Editing a nanobody against an IPExxxVDY family protein

The target is an IPExxxVDY family protein: MFELKVKASNGRYFGATEIYDTTESLFDFAQKLIDFPKENKKLLYEAGVKDGYAYFFMNFYYIDNTWHIGVEINLEDNVATEFRHEEKDKLKLEIIVEPSSIDNFQRELSQLATTRKGTAIIYGRDNRLDN

The starting nanobody, numbered sequentially along its chain: QLQLVESGGGLVQAGGSLRLSCTASGSSFRMGWFRQGPGKEREFVASIWVADGDTYYADSVKGRFTISRDNAKNTLYLQMNSLKSEDTAVYYCAAARRTSSGELAIHWGKGTRVTVSS

Predicted structure:
Amino acid sequence: MFELKVKASNGRYFGATEIYDTTESLFDFAQKLIDFPKENKKLLYEAGVKDGYAYFFMNFYYIDNTWHIGVEINLEDNVATEFRHEEKDKLKLEIIVEPSSIDNFQRELSQLATTRKGTAIIYGRDNRLDN
Amino acid sequence: QLQLVESGGGLVQAGGSLRLSCTASGSSFRMGWFRQGPGKEREFVASIWVADGDTYYADSVKGRFTISRDNAKNTLYLQMNSLKSEDTAVYYCAAARRTSSGELAIHWGKGTRVTVSS
Repeated sequence: MFELKVKASNGRYFGATEIYDTTESLFDFAQKLIDFPKENKKLLYEAGVKDGYAYFFMNFYYIDNTWHIGVEINLEDNVATEFRHEEKDKLKLEIIVEPSSIDNFQRELSQLATTRKGTAIIYGRDNRLDN
Repeated sequence: QLQLVESGGGLVQAGGSLRLSCTASGSSFRMGWFRQGPGKEREFVASIWVADGDTYYADSVKGRFTISRDNAKNTLYLQMNSLKSEDTAVYYCAAARRTSSGELAIHWGKGTRVTVSS
């Protein structure tokens, strides 16, 4: 189990949080990106707990009417308290990525999972960042 | 290298029908049709997922066009009924695949012209 610092942006909104994952789980996701979308029309990554301390979600899919690849991102950075909903920060956005960006991200994510070091970045058409 | 060859285009009167064909030289996970009218950007028409046959259509063609695929011939079809002048375009076959080098790519045919006259 190791900490992942995750960041996402669409150029107007920015979110960041820290989640935990294992080398095996993260590497398995990276391998599924190699097979995307051959085995699955959608590919999900999820870590943390919604409305807990931290949450991170990515969903990769082809957009039916453009054949562009969309990545829906949900991110939460919360103080887990029952009394103060104002201390819950949430981001939901979509980026549009090129096929080559998927391939680059897959390679970087595989390396990050095995070495527990470095950075995996996927760029959207508007130069958005996601780990 | 995947090759896509379209056929079946031509001149047809409004209200008429045409069937387009696209033969692929190799496998893909998704196939579809796009079109480009005079002075317009290329737009989506219809697609099909090869594995389960799920289909998707642009709103402008729903109920009039039907996409289908012959697995044995590796051939994609577009049945176009109730044609309108707005359907006049060059129709392109498209296929999404992983290349032999493992790259995710979209391949395009050269297109077939459809002209709908009033």

All structures and outcomes here are computed predictions, not experimental measurements.

1. The edit Ala96→Tyr is predicted to destabilize the complex. The binder's Ala96 only grazes target Tyr62 and Trp67, and the tyrosine candidate cannot be placed reliably. A large ring may need more room than these aromatic neighbours leave, and the starting design is kept.

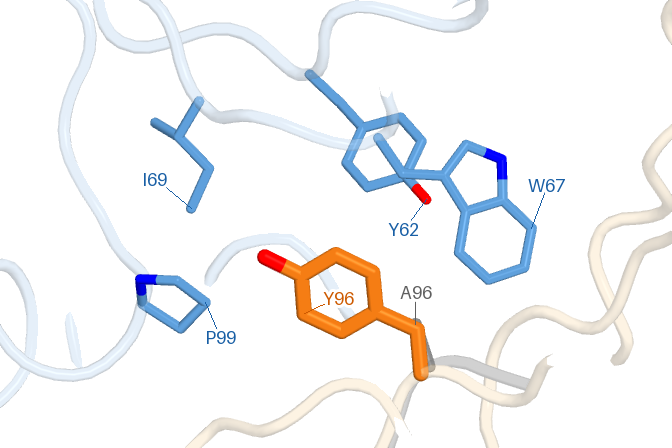
Ala96→Tyr near target Tyr62, Trp67, Ile69 and Pro99, with the old side chain gray, the new one orange and target residues blue. The close-ups each come from a single predicted structure, whose polar contacts are dashed; the text follows the consensus of the predictions, so the two can differ.

2. With Tyr56→Arg, the nanobody is predicted to bind far worse. Its Tyr56 rests against target Asp64. Arginine could in principle pair with that acid, but no dependable binding mode emerges, suggesting that the ring's packing is worth more here than an opposite charge. Tyr56 stays.

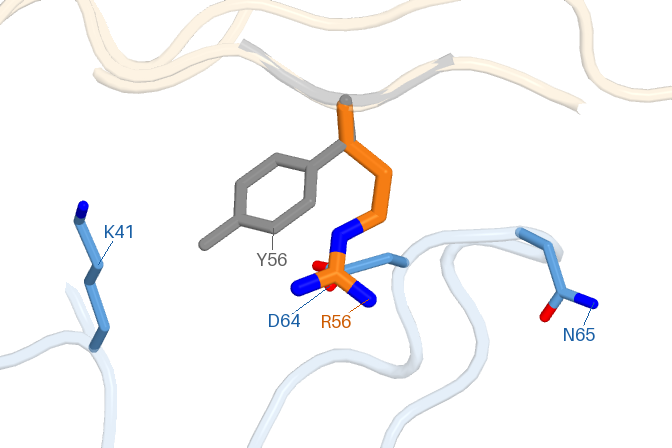
Tyr56→Arg overlaid on the earlier pose, beside target Lys41, Asp64 and Asn65.

3. Together, Arg30→Leu and Glu103→Lys are expected to reduce affinity. The binder's Arg30 forms a salt bridge with target Asp64 and leans on Trp67, while its Glu103 lies at the edge of contact with target Asp103. The new contacts are uncertain, and neither edit can be blamed alone. The pair is dropped.

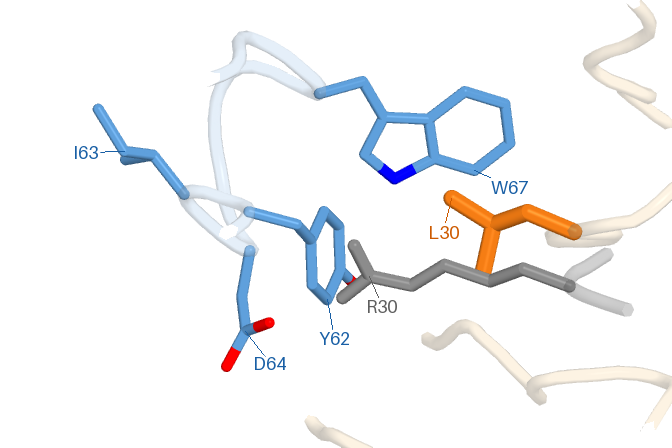
Arg30→Leu among target Tyr62, Ile63, Asp64 and Trp67.

4. Combining Gly32→Asp with Ser47→Phe is predicted to be strongly deleterious. Both binder positions face target Trp67, which Ser47 presses against and Gly32 just brushes. The candidate has no clear placement; a buried charge, added bulk or both may spoil the space for the tryptophan. Neither edit is kept.

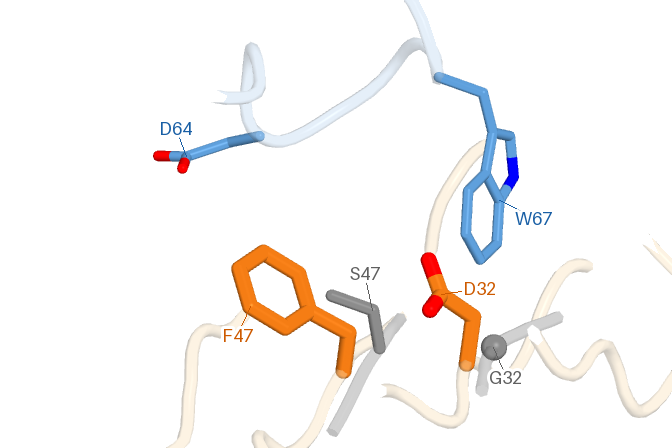
Ser47→Phe and Gly32→Asp with target Asp64 and Trp67.

5. The pair Arg30→Leu and Gly102→Asn is predicted to stabilize the complex, giving a new best design so far. The binder's Leu30 gives up the salt bridge to target Asp64 but still lies against Trp67. Where its Gly102 hardly reaches target Asp103, Asn102 hydrogen-bonds to the backbone of target Ile34. The pose also shifts, bringing binder Ala96 against Trp67. The added bond and packing plausibly outweigh the lost charge pair, though the credit cannot be divided between the edits. Both carry forward.

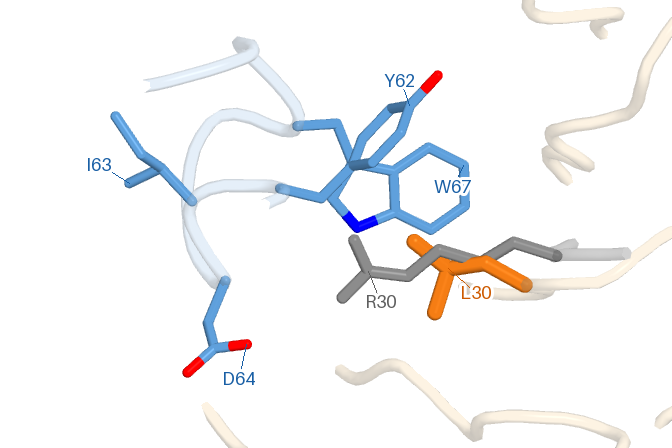
Arg30→Leu beside target Tyr62, Ile63, Asp64 and Trp67.

6. Phe29→Ile is expected to reduce affinity sharply against the new best design so far. The binder's Phe29 nestles against target Pro37 and Tyr62, whereas the isoleucine candidate finds no convincing fit. Aromatic rings pack well with proline and with each other, so being hydrophobic is probably not enough here. Phe29 remains.

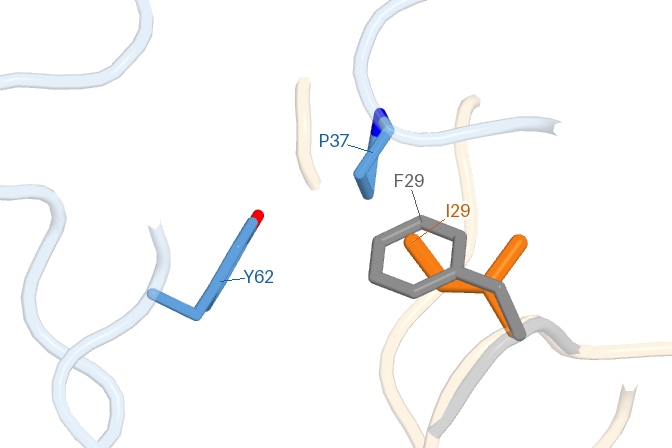
Phe29→Ile superimposed on the earlier pose, with target Pro37 and Tyr62.

7. A candidate carrying Gly32→Glu and Arg98→Asn is predicted to bind much worse. The binder's Arg98 hydrogen-bonds to the backbone of target Leu33, Ile34 and Phe36 and forms a salt bridge with Asp103. Short, neutral asparagine is unlikely to do all this, and glutamate adds charge where Gly32 skims target Trp67. With the new pose unresolved, either could be responsible, and both are discarded.

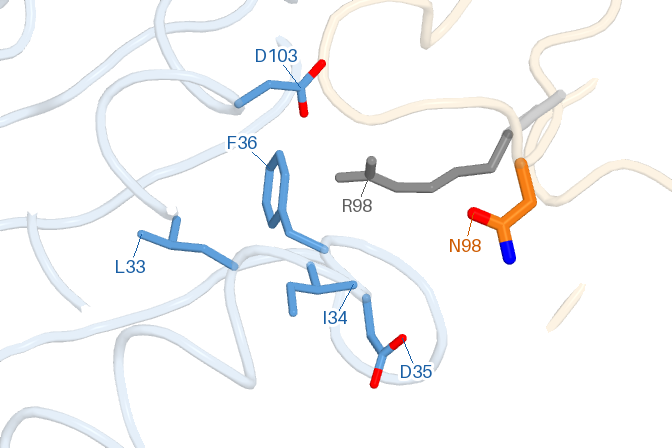
Arg98→Asn laid onto the earlier pose, near target Leu33 through Phe36 and Asp103.

8. Ser47→Thr with Tyr56→Phe is predicted to destabilize the complex greatly. The first edit adds a methyl group where the binder meets target Trp67, and the second removes a hydroxyl from the ring lying on target Asp64. No reliable geometry shows which matters, but even conservative changes can evidently be costly here. The original residues stay.

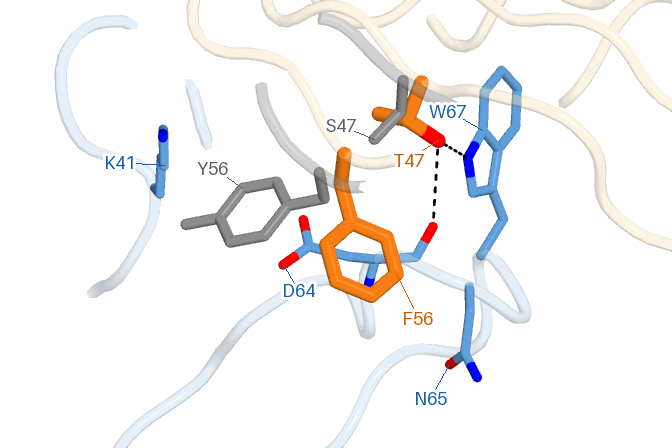
Ser47→Thr and Tyr56→Phe with target Lys41, Asp64, Asn65 and Trp67.

9. Leu30→Gln plus Asp54→Glu is predicted to be highly deleterious. Glutamine puts a polar amide where the binder's leucine contacts target Trp67, and glutamate lengthens the acid that pairs with target Lys41. Either might disturb the fit, but the candidate's contacts cannot be assigned. It is set aside.

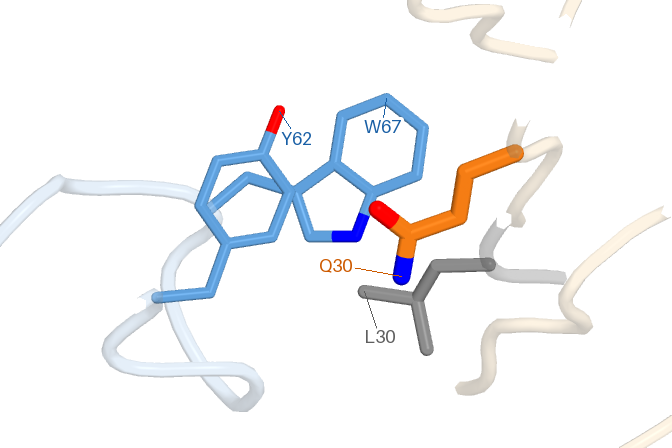
Leu30→Gln next to target Tyr62 and Trp67.

10. Making both Phe29→Gln and Arg98→Leu is expected to reduce affinity severely. The binder loses its ring against target Pro37 and Tyr62, and a leucine side chain can reproduce neither arginine's hydrogen bonds nor its salt bridge. These losses may explain why no trustworthy pose appears. Neither edit is adopted.

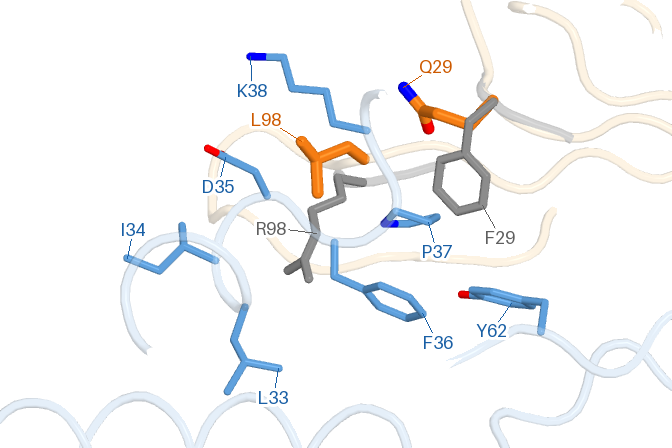
Arg98→Leu and Phe29→Gln overlaid on the earlier pose, with target Leu33 through Lys38 and Tyr62.

11. With Asp54→Glu and Arg98→Tyr, the candidate is predicted to bind far worse. The edits alter the binder's salt-bridge partners for target Lys41 and Asp103, respectively, and the resulting arrangement is uncertain. Tyrosine's single hydroxyl is probably a poor substitute for arginine's several donors, although the glutamate may contribute too. Both are dropped.

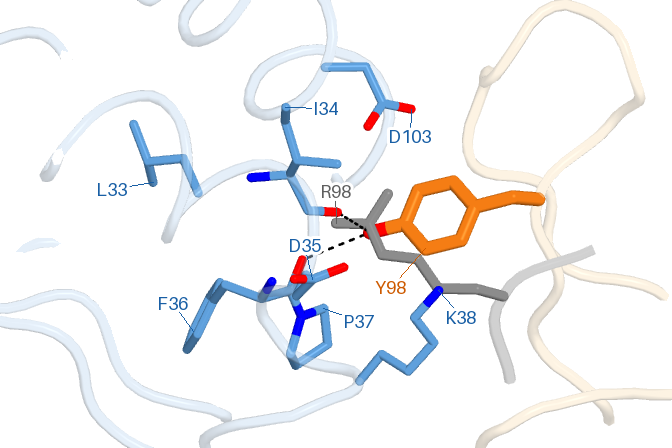
Arg98→Tyr beside target Leu33 through Lys38 and Asp103.

12. Asp54→Tyr is predicted to be beneficial and joins the best design so far. The binder's Asp54 forms a salt bridge with target Lys41, whereas Tyr54 makes only glancing contact with Lys41 and Asp64. These contacts do not explain the gain. The bridge may be dispensable because binder Asp52 can also pair with that lysine.

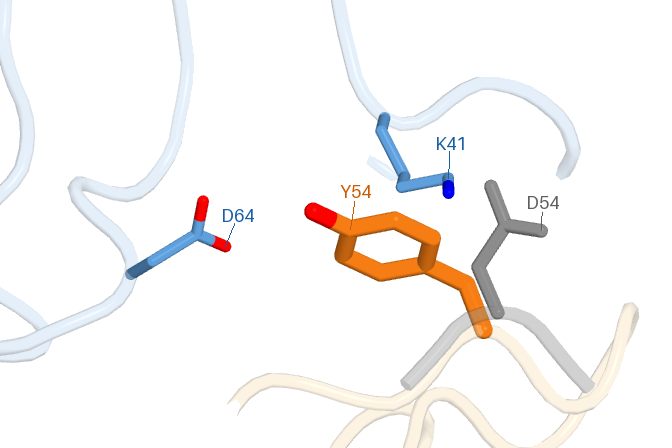
Asp54→Tyr with target Lys41 and Asp64.

13. Trp49→Gly together with Leu104→Ile is predicted to destabilize the complex severely. The binder's Trp49 spans target Pro37, Lys41 and Tyr62, and its Leu104 sits against target Pro99. Removing the whole indole seems the greater disruption, but the edits are not tested apart and the new pose is unclear. Neither carries forward.

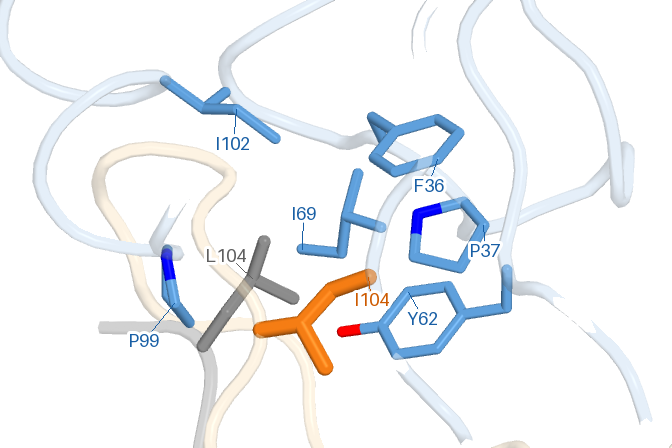
Leu104→Ile superimposed on the earlier pose, near target Phe36, Pro37, Pro99 and Ile102.

14. On its own, Glu103→Lys is expected to reduce affinity greatly. The binder's Glu103 scarcely contacts target Asp103, and although lysine might seem a better neighbour for an acid, the candidate has no dependable placement. The contacts offer no explanation. The result does suggest that this edit contributes to the loss in candidate 3, and Glu103 stays.

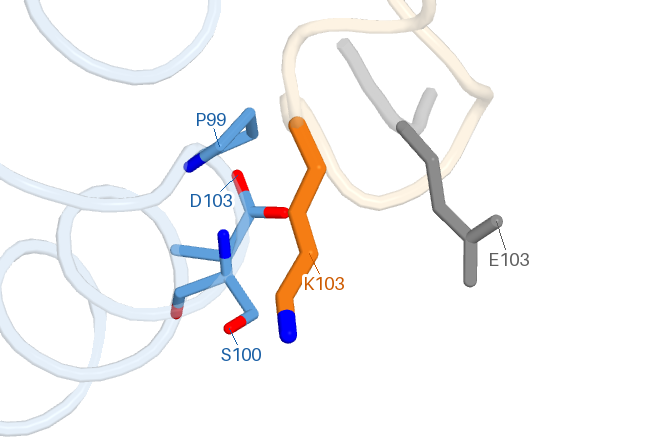
Glu103→Lys laid onto the earlier pose, with target Pro99, Ser100 and Asp103.

15. The combination of Phe29→Trp and Arg98→Phe is predicted to be strongly deleterious. Tryptophan may be too large for the spot against target Pro37 and Tyr62, while phenylalanine lacks arginine's means of bonding to the target backbone and Asp103. No firm pose distinguishes these possibilities, and the pair is rejected.

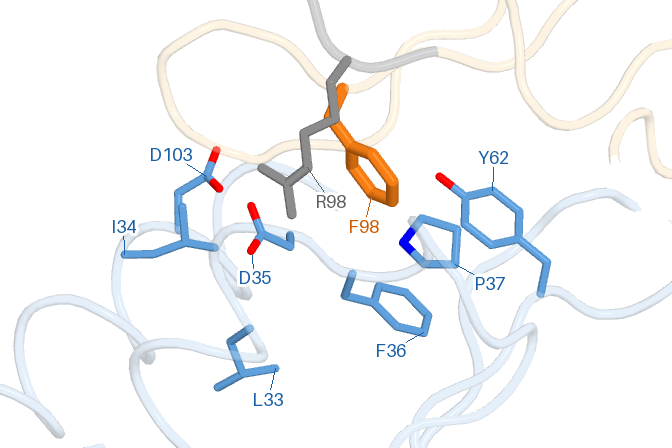
Arg98→Phe overlaid on the earlier pose, among target Leu33 through Pro37, Tyr62 and Asp103.

16. Arg97→Tyr is expected to enhance affinity and is kept. Neither residue at this binder position touches the target consistently, and binder Leu104 loses its packing against target Pro99, so the contacts do not account for the gain. An indirect effect on the loop carrying Arg98 is possible.

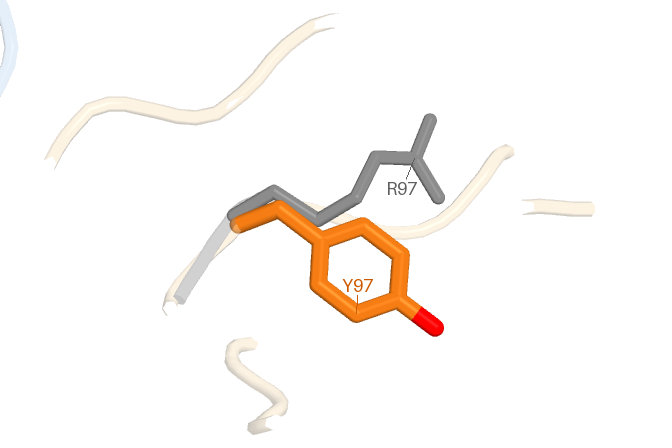
Arg97→Tyr, with no target residue close enough to be drawn.

The best design overall carries Arg30→Leu, Asp54→Tyr, Arg97→Tyr and Gly102→Asn. Its interface is modelled with confidence, and it is predicted to bind far better than the starting nanobody.

Its sequence: QLQLVESGGGLVQAGGSLRLSCTASGSSFLMGWFRQGPGKEREFVASIWVADGYTYYADSVKGRFTISRDNAKNTLYLQMNSLKSEDTAVYYCAAAYRTSSNELAIHWGKGTRVTVSS

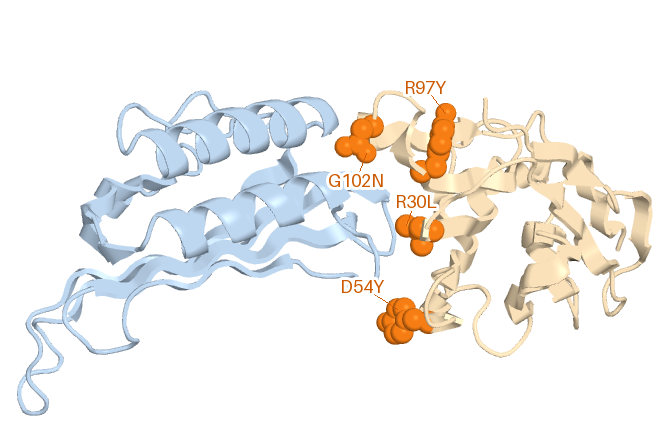
The whole final complex, with the target pale blue, the binder pale orange and side chains that differ from the start as orange spheres.

The predictions favor a binder that surrounds target Trp67 with a mostly nonpolar lining, here Leu30, Phe34, Ser47, Ala94, Ala96 and Ile106. Binder aromatics cover the nearby surface: Phe29 and Trp49 meet target Pro37 and Tyr62, Phe44 and Tyr56 meet Asp64, and Tyr54 now joins Trp49 against Lys41. Binder Leu104 adds hydrophobic contact with target Ile102.

The favored polar anchors are the binder's Arg98, which bonds to the backbone of target Leu33, Ile34 and Phe36 and pairs with Asp103; its Asn102, which bonds to the Ile34 backbone; and its Asp52, which pairs with Lys41. Every candidate replacing Arg98 is predicted to bind far worse, though each carries a second edit. Salt bridges from binder positions 30 and 54 appear expendable, while Tyr97 and Glu103 are preferred despite little or no direct contact.

The predictions argue against enlarging the binder's small residues near Trp67, directly for Ala96 and only through paired edits for Gly32 and Ser47. They also discourage giving up the rings at 29, 56 and probably 49, or placing a positive charge at 56 or 103 simply because a target acid lies nearby.